Q: A lone phenylalanine sits near one end of a long, largely helical binding site on the K-box domain of MADS-box transcription factor 1 from Pisum sativum. What does this surface ask of a 66-residue minibinder with two helices?

The target sequence is ELSSQQEYLKLKARYESLQRSQRNLMGEDLGPLSSKDLETLERQLDSSLKQIRSTRTQFMLDQLGDLQRKEHLLCEANRALRQRMEGYQIN

The starting binder is MSALEKAQPAVRSIEDALESLQDAYAGAADDPDPEIIEQINELADEAEDPAESVLRFVRRGRRRNS

Computed backbone of the complex, before any changes:
């Protein structure tokens, strides 16, 4: 539905919001938070960070696999075409 | 403004960024453009720093309260 450019701009806005939220949180005193609240926050943060890392890694691995498959197919096509061209002997 | 009132928005912002990252990569996979992919990858890399900072900040708070 959205173009890749529009999705990028949405992501950029989300990143800028994250930067603001991080800056707003830094310097605060977490002492008022219960151990249970902090544990829940840590679990959520750890899960999300791991997913950010794996999402980027998985996309790049998928792109590499696609490029490797394309290279193989082009090599096969090139070899087949060369064989056909060599088979066309002038009468 | 309490730490909780700032910590929950920070968690939500990370979750929103993750969702948007997944959407951006899905869009890029449908019609690959190397320049846009590079821009997405750059933002993903830059997003790790503030997200990691928030996690470390919460972890320090946990150790003090434990």
């Amino acid at each position: 539905e959205l173009s890749s450019q529009q999705e990028y701009l949405k992501l950029k806005a989300r990143y800028e919001s994250l930067q603001r939220s991080q800056r707003n949180l830094m310097g605060e005193d977490l002492g008022p938070l219960s151990s249970k609240d902090l544990e829940t926050l840590e679990r959520q943060l750890d899960s999300s960070l791991k997913q950010i890392r794996s999402t980027r890694t998985q996309f790049m691995l998928d792109q590499l696999g696609d490029l490797q498959r394309k290279e193989h197919l082009l090599c096969e096509a090139n070899r087949a075409l060369r064989q056909r061209m060599e088979g066309y002997q002038i009468n | 403004m309490s730490a909780l009132e700032k910590a929950q928005p920070a968690v939500r912002s990370i979750e929103d960024a993750l969702e948007s990252l997944q959407d951006a990569y899905a869009g890029a996979a449908d019609d690959p453009d190397p320049e846009i992919i590079e821009q997405i990858n750059e933002l993903a890399d830059e997003a790790e720093d503030p997200a990691e900072s928030v996690l470390r900040f919460v972890r320090r708070g946990r150790r003090r309260n434990s």

A: Comparing each variant with the best design so far, the current lead, offers clues. All the structures and binding effects here come from computation, not measurement.

Q: What does the binder variant A3W/E52V do?

A: A3, early in the first helix, touches target L30, while E52, in the second, rests on target L49 and forms a salt bridge with R53. The variant is predicted to bind far more weakly. The tryptophan spreads over target L25, E28, L30 and L33, and the valine keeps L49 but loses the bridge. Awkward bulk or the missing charge pair could be responsible.

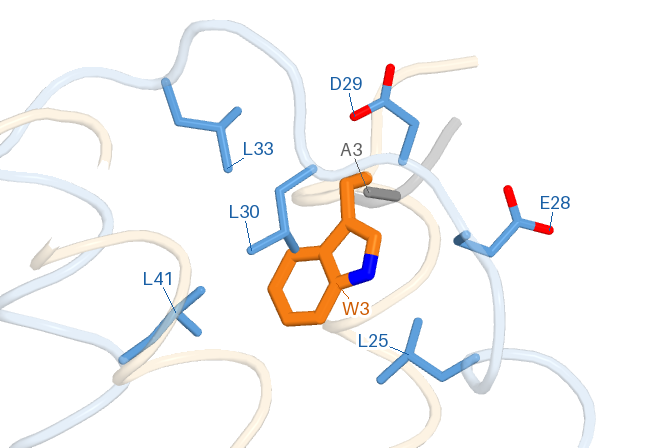
Binder mutation A3W, with the old side chain gray, the new one orange, and target residues including L25, E28, L30 and L33 blue. Throughout, dashed lines are the polar contacts of just the one model drawn; the text counts only contacts that most of the models share.

Q: And D30R/P50I, again on the starting design?

A: Binder D30 has no steady partner, and P50 lies against target L18 and Q22. This pair outperforms the start in silico by a wide margin and becomes the current lead. The arginine pairs with target E1 and hydrogen-bonds to the L2 backbone, while the isoleucine adds target Y15 and Q19. Removing a proline may also steady the second helix, though the two mutations cannot be credited separately.

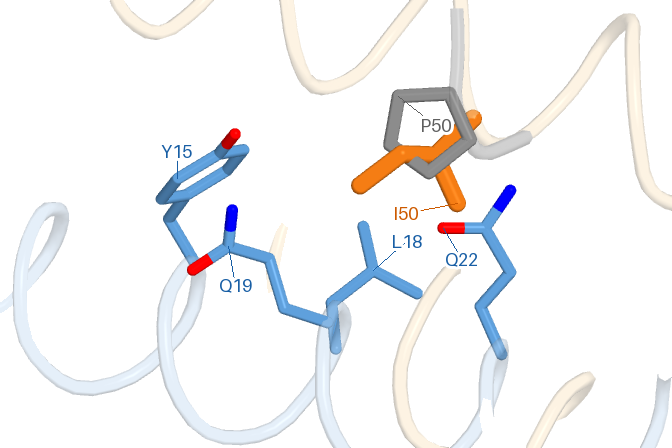
Binder P50I among target Y15, L18, Q19 and Q22.

Q: How does L18I/E46L compare with that?

A: Binder L18 touches target Q51 and I52, and binder E46 hydrogen-bonds to target Y15. By the model, the variant is less likely to bind. The isoleucine adds target S48, while the leucine stays against Y15 without the hydrogen bond. Losing that bond may matter, as may branching close to the helix backbone at binder position 18.

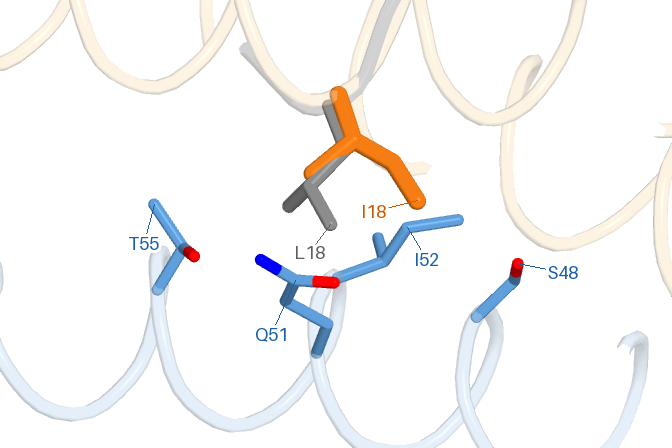
Binder L18I beside target S48, Q51, I52 and T55.

Q: What about S20I/I36L?

A: Binder S20 sits against target L11 and R14, and binder I36 against target S4 and Q5. The pair is predicted to be strongly deleterious. The new side chains add target K10 and Y8 respectively, but binder S13 loses target L18 and S21. One possibility is that a bulky residue at position 20 pushes the first helix out of place.

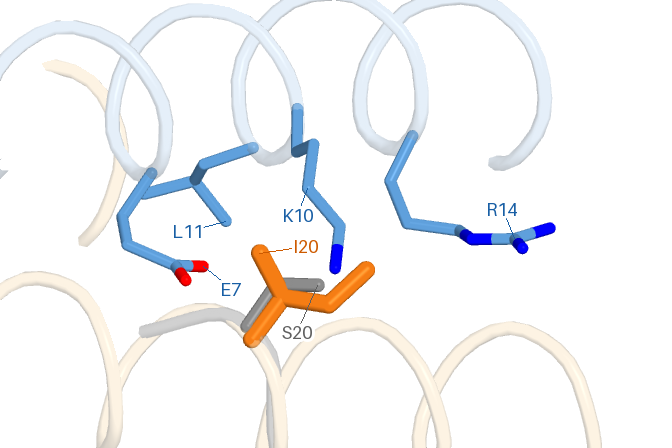
Binder S20I with target E7, K10, L11 and R14.

Q: What happens with V54A/R62K in the second helix?

A: Binder V54 contacts target Q22 and L45, while R62 lies along target L38 and E39 and pairs with E42. Predicted binding is weaker. The alanine retains only L45, and the lysine keeps the salt bridge but lets go of E39. Alanine may leave a hydrophobic space underfilled, although its effect is not isolated.

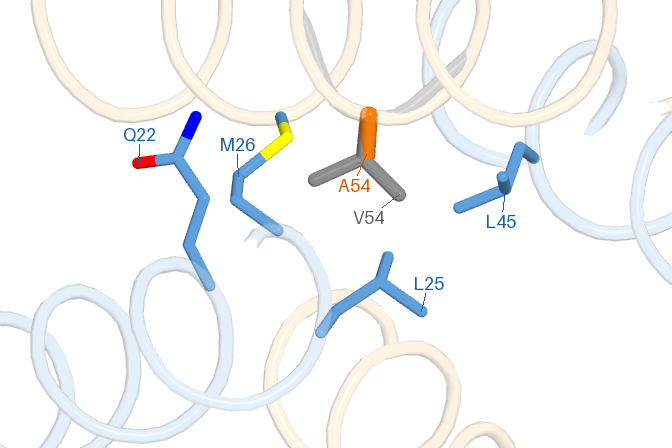
Binder V54A near target Q22, L25, M26 and L45.

Q: And N65Q alone?

A: Binder N65 touches target L38 and hydrogen-bonds to the backbone of L33. The mutation is predicted to be neutral, so the current lead stays. Glutamine keeps both contacts and also reaches the target backbone at S35, suggesting that either amide can serve here.

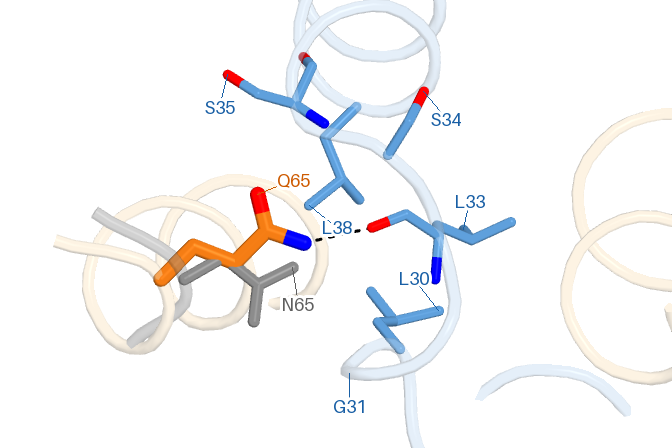
Binder N65Q alongside target L33, S34, S35 and L38.

Q: How does S13D/F57K fare?

A: Binder S13 touches target L18 and hydrogen-bonds to S21, while F57 covers target L25, M26 and L30. The variant is predicted to bind slightly more tightly, and both mutations join the current lead. The aspartate hydrogen-bonds to target S17 and S21. The lysine keeps the ring's partners and bonds to the target backbone at M26 and E28. Adding polar bonds while preserving packing may explain the small gain.

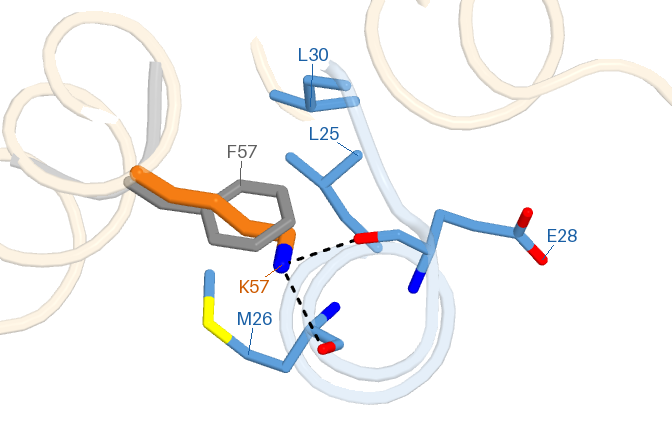
Binder F57K with target L25, M26, E28 and L30.

Q: What does K6H/G27L do to the first helix's contacts?

A: Binder K6 touches target N24 and forms a salt bridge with E28, while G27 only grazes target S4. This variant probably underperforms in silico and is set aside. Histidine trades the bridge for a hydrogen bond, and leucine reaches target L2, S3 and E7. Several contacts in the middle of the helix disappear, so it may sit less well.

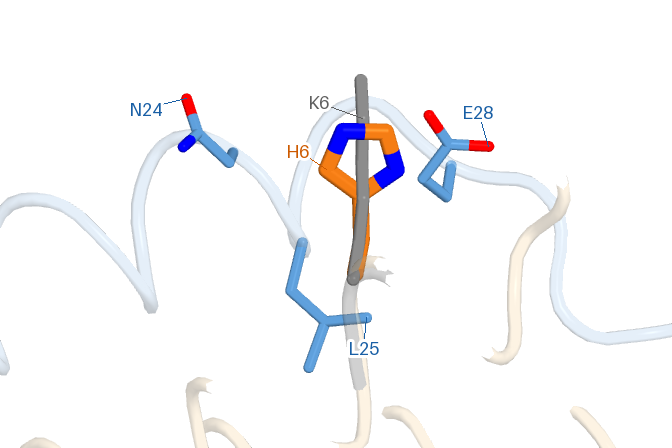
Binder K6H facing target N24, L25 and E28.

Q: What about Y25I?

A: Binder Y25 lies against target T55, R56 and that lone phenylalanine, F59. The model makes this variant far less likely to bind. Isoleucine touches the same residues, so the local contacts do not explain the drop. Its branched shape may shift the helix, which would fit the loss of the distant bridge between binder K6 and target E28.

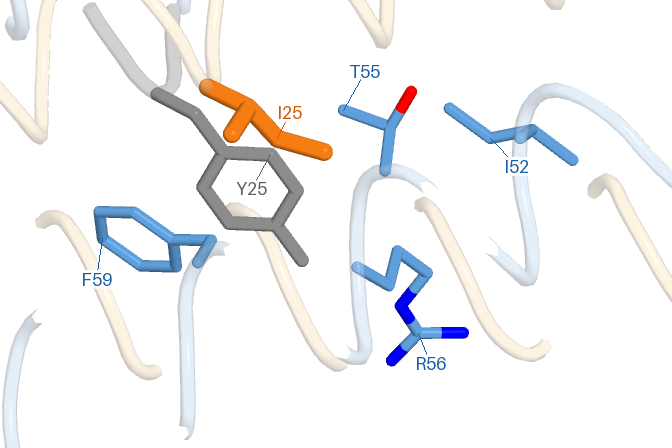
Binder Y25I against target T55, R56 and F59.

Q: And P9E?

A: Binder P9 only brushes target S21. The mutation is predicted to be slightly beneficial and is carried into the current lead. Glutamate makes hardly any contact either, so the likely benefit is within the binder: unlike proline, it can donate a backbone hydrogen bond to the first helix.

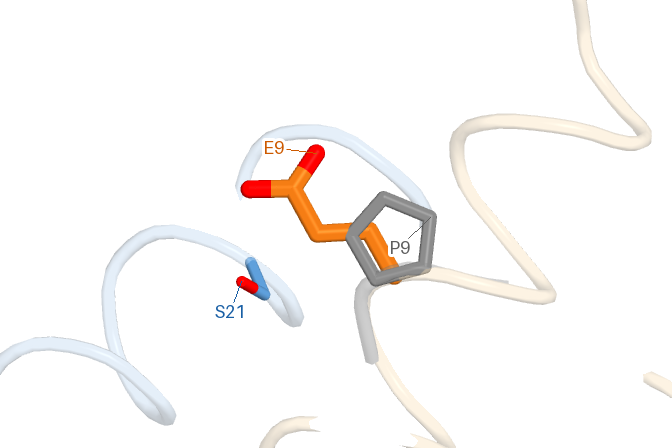
Binder P9E near target S21.

Q: What comes of I50V/R62K?

A: Binder I50 spans target Y15, L18, Q19 and Q22, and R62 meets target L38, E39 and E42. The variant performs about as well as the current lead in silico and is not adopted. Valine keeps just L18 and Q22, while lysine preserves the E42 bridge. Isoleucine's wider reach seems dispensable, and the tolerance of R62K here casts suspicion on V54A in the earlier pair.

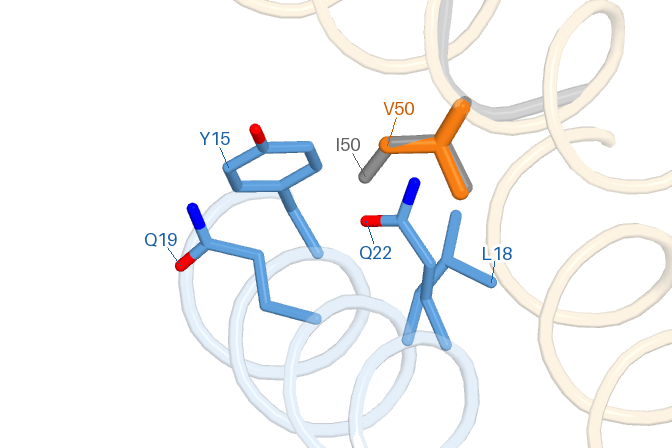
Binder I50V among target Y15, L18, Q19 and Q22.

Q: How about I14M/K57F?

A: Binder I14 touches target L18, and K57 lies across target L25, M26, E28 and L30, bonding to the backbone there. Predicted binding hardly changes, so the current lead stands. Methionine adds target L45 and S48, while phenylalanine gives up the backbone bonds. The effects may cancel, or both may be small.

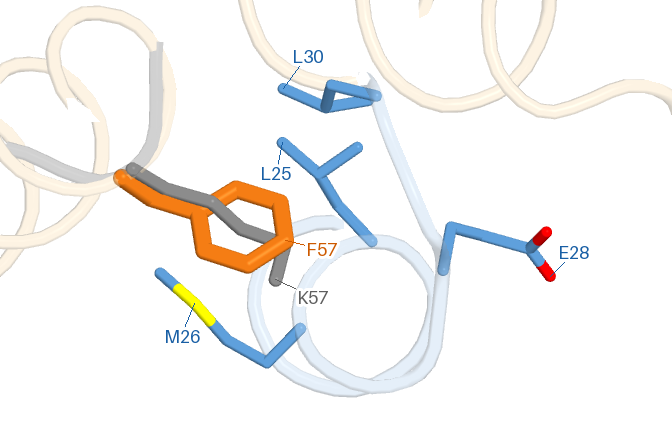
Binder K57F beside target L25, M26, E28 and L30.

Q: What is the prediction for A44G/I50T?

A: Binder A44 touches target R56, and I50 covers the target patch from Y15 to Q22. The pair is predicted to be neutral and is not kept. Glycine only skims target I52 and R56, and threonine holds L18 and Q22. Apparently neither position needs all of its packing.

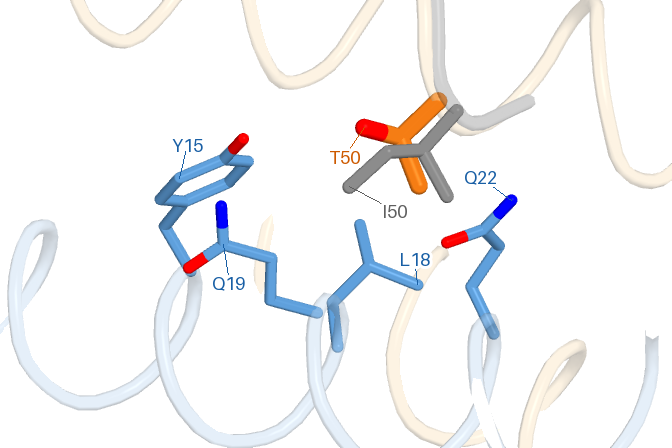
Binder I50T with target Y15, L18, Q19 and Q22.

Q: And for D13T/S20A?

A: Binder D13 contacts target S17 and L18 and hydrogen-bonds to S21, while binder S20 meets target L11 and R14. By the model, binding is about as likely as before, and the current lead remains. Both replacements preserve those contacts. This suggests that position 13 can do without a charge and position 20 without a hydroxyl.

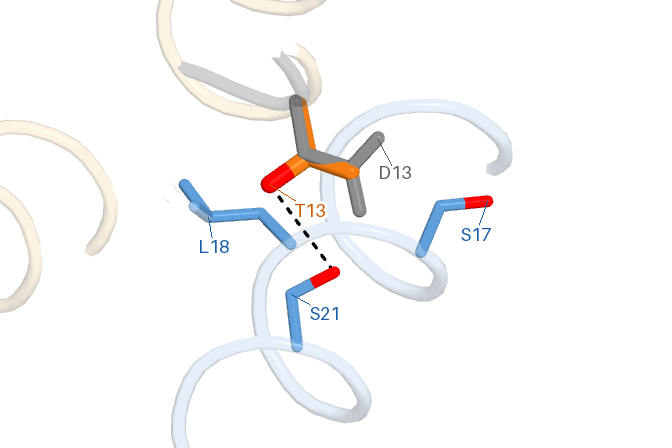
Binder D13T facing target S17, L18 and S21.

Q: Where does Q39E/I50Q land?

A: Binder Q39 rests on target Y8, and I50 again starts on target Y15, L18, Q19 and Q22. The variant draws level with the current lead in silico without replacing it. Glutamate adds a hydrogen bond to Y8, while glutamine touches L18 and Q19 and bonds to the latter's backbone. With such varied residues tolerated at binder position 50, the earlier large gain may owe more to removing proline, or to D30R, than to isoleucine itself.

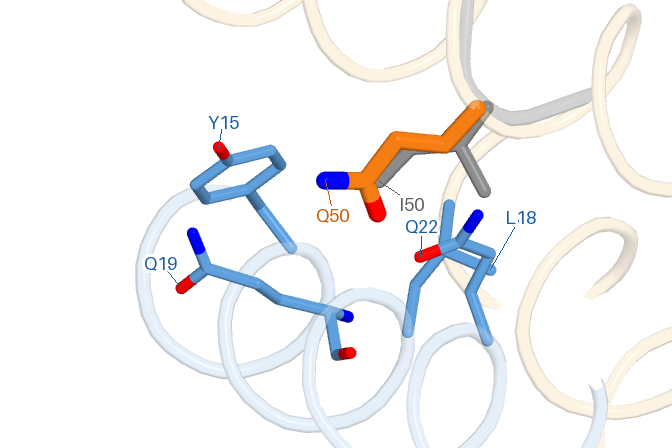
Binder I50Q near target Y15, L18, Q19 and Q22.

Q: What does I36T/E46Q do?

A: Binder I36 touches target S4 and Q5, and E46 hydrogen-bonds to target Y15. The predicted effect is neutral, and neither mutation is retained. Threonine keeps only S4, while glutamine maintains the bond to Y15. An uncharged partner seems sufficient for that tyrosine.

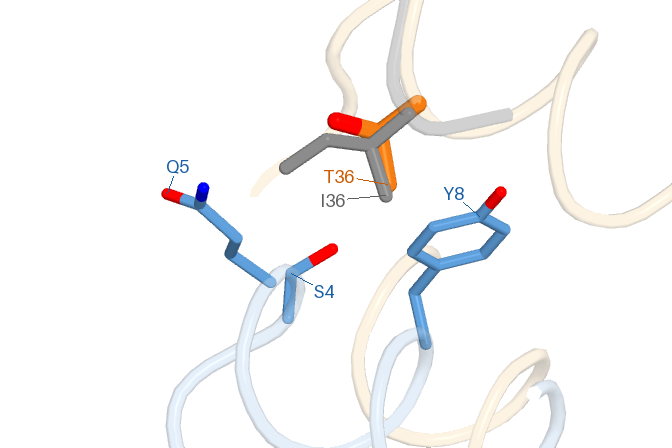
Binder I36T beside target S4, Q5 and Y8.

Q: What about L4S/K6E, which includes a charge reversal?

A: Binder L4 contacts target L33 and D37, while K6 touches target N24 and L25 and pairs with E28. The variant is predicted to bind about as tightly as the current lead, which stays. Serine keeps L33, and glutamate lies against L25 and the like-charged E28. That salt bridge appears dispensable, perhaps because water screens charges near the end of the helix.

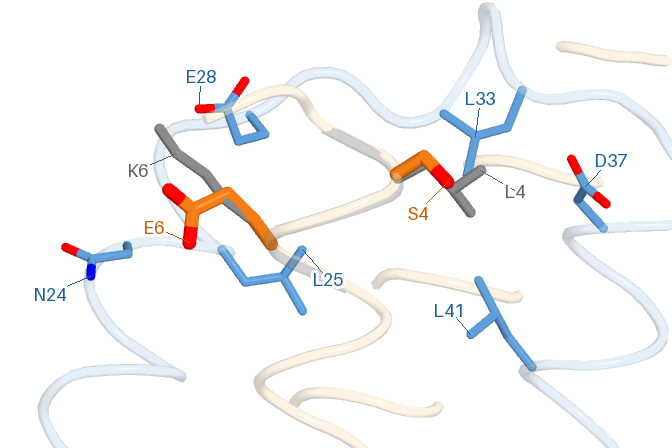
Binder L4S/K6E with target N24, L25, E28, L33 and D37.

Q: How does Y25F/E48I compare?

A: Binder Y25 sits on target T55, R56 and F59, while E48 touches target I52 and bridges to R53 and R56. In silico the result is roughly a tie, leaving the current lead in place. Phenylalanine keeps the tyrosine's partners, and isoleucine lies against target L49, I52 and R53. Added hydrophobic contact may make up for the lost salt bridges.

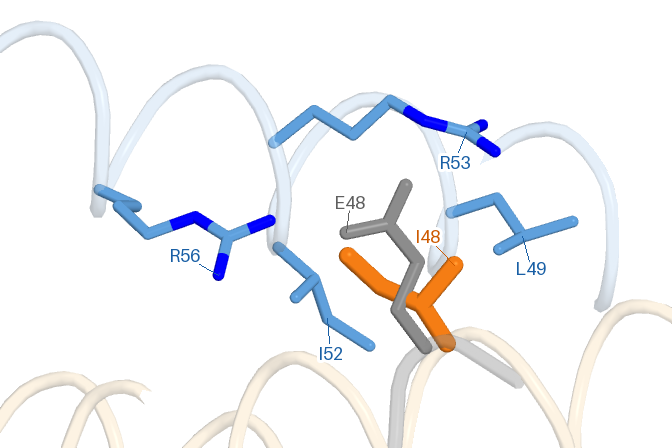
Binder E48I among target L49, I52, R53 and R56.

Q: And Y25D/D31N?

A: Binder Y25 starts on the same patch, and D31, in the connecting loop, scarcely reaches target S4. The pair is predicted to be neutral and is not carried forward. Aspartate retains only target F59, asparagine hydrogen-bonds to target E1, and binder Q22 gains a bond to target T55. These bonds may compensate, but the earlier Y25I result cannot simply mean that a ring is required.

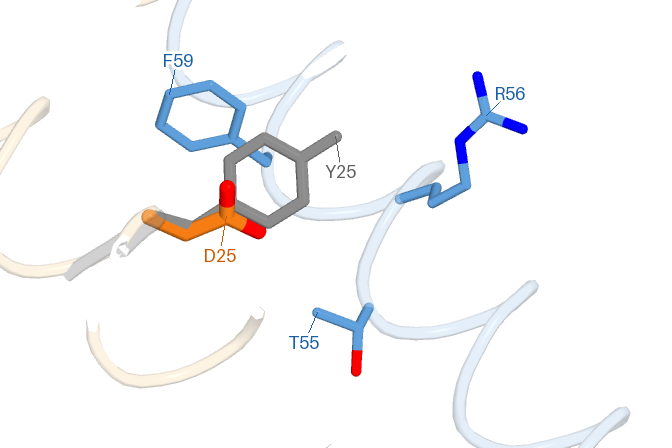
Binder Y25D near target T55, R56 and F59.

Q: Which design comes out best overall?

A: The one carrying P9E/S13D/D30R/P50I/F57K. By the model it is far more likely to bind than the start, and its interface is predicted with confidence.

Its sequence is MSALEKAQEAVRDIEDALESLQDAYAGAARDPDPEIIEQINELADEAEDIAESVLRKVRRGRRRNS

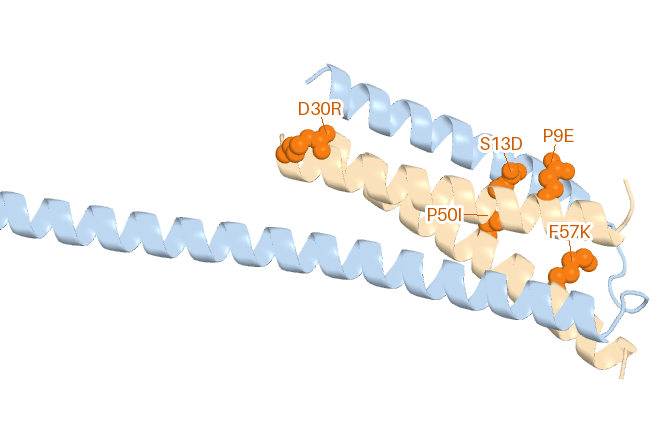
The whole final complex, with the target pale blue, the binder pale orange and the side chains that differ from the start as orange spheres.

Q: So what does this target want from a binder?

A: The predictions favor two helices without internal prolines, presenting a long hydrophobic face. Binder I40 and L43 meet target Y8, binder I14 and I50 meet target L18, and binder V11, V54, L55 and V58 gather around target L45. Charges flank this face, with binder D45, E48 and E52 facing target R53 or R56, and binder R59 and R62 facing target E42. Many of these positions are never varied, so their roles rest on modelled contacts alone.

Among the varied binder positions, the predictions favor a hydrogen-bonding side chain at 13, a small one at 20, a polar partner for target Y15 at 46, and valine over alanine at 54. Arginine at 30 and lysine at 57 each belong to a favorable pair, while position 50 accepts isoleucine, valine, threonine or glutamine. Tyrosine or phenylalanine at 25 covers the patch around target F59, though aspartate is tolerated alongside D31N.

The clearest thing to avoid is isoleucine at binder position 25. The predictions also strongly disfavor A3W/E52V and S20I/I36L, and plainly disfavor L18I/E46L and V54A/R62K, though only as pairs. Several of those replacements touch more of the target than the originals do, so extra contact alone is a poor guide to predicted affinity.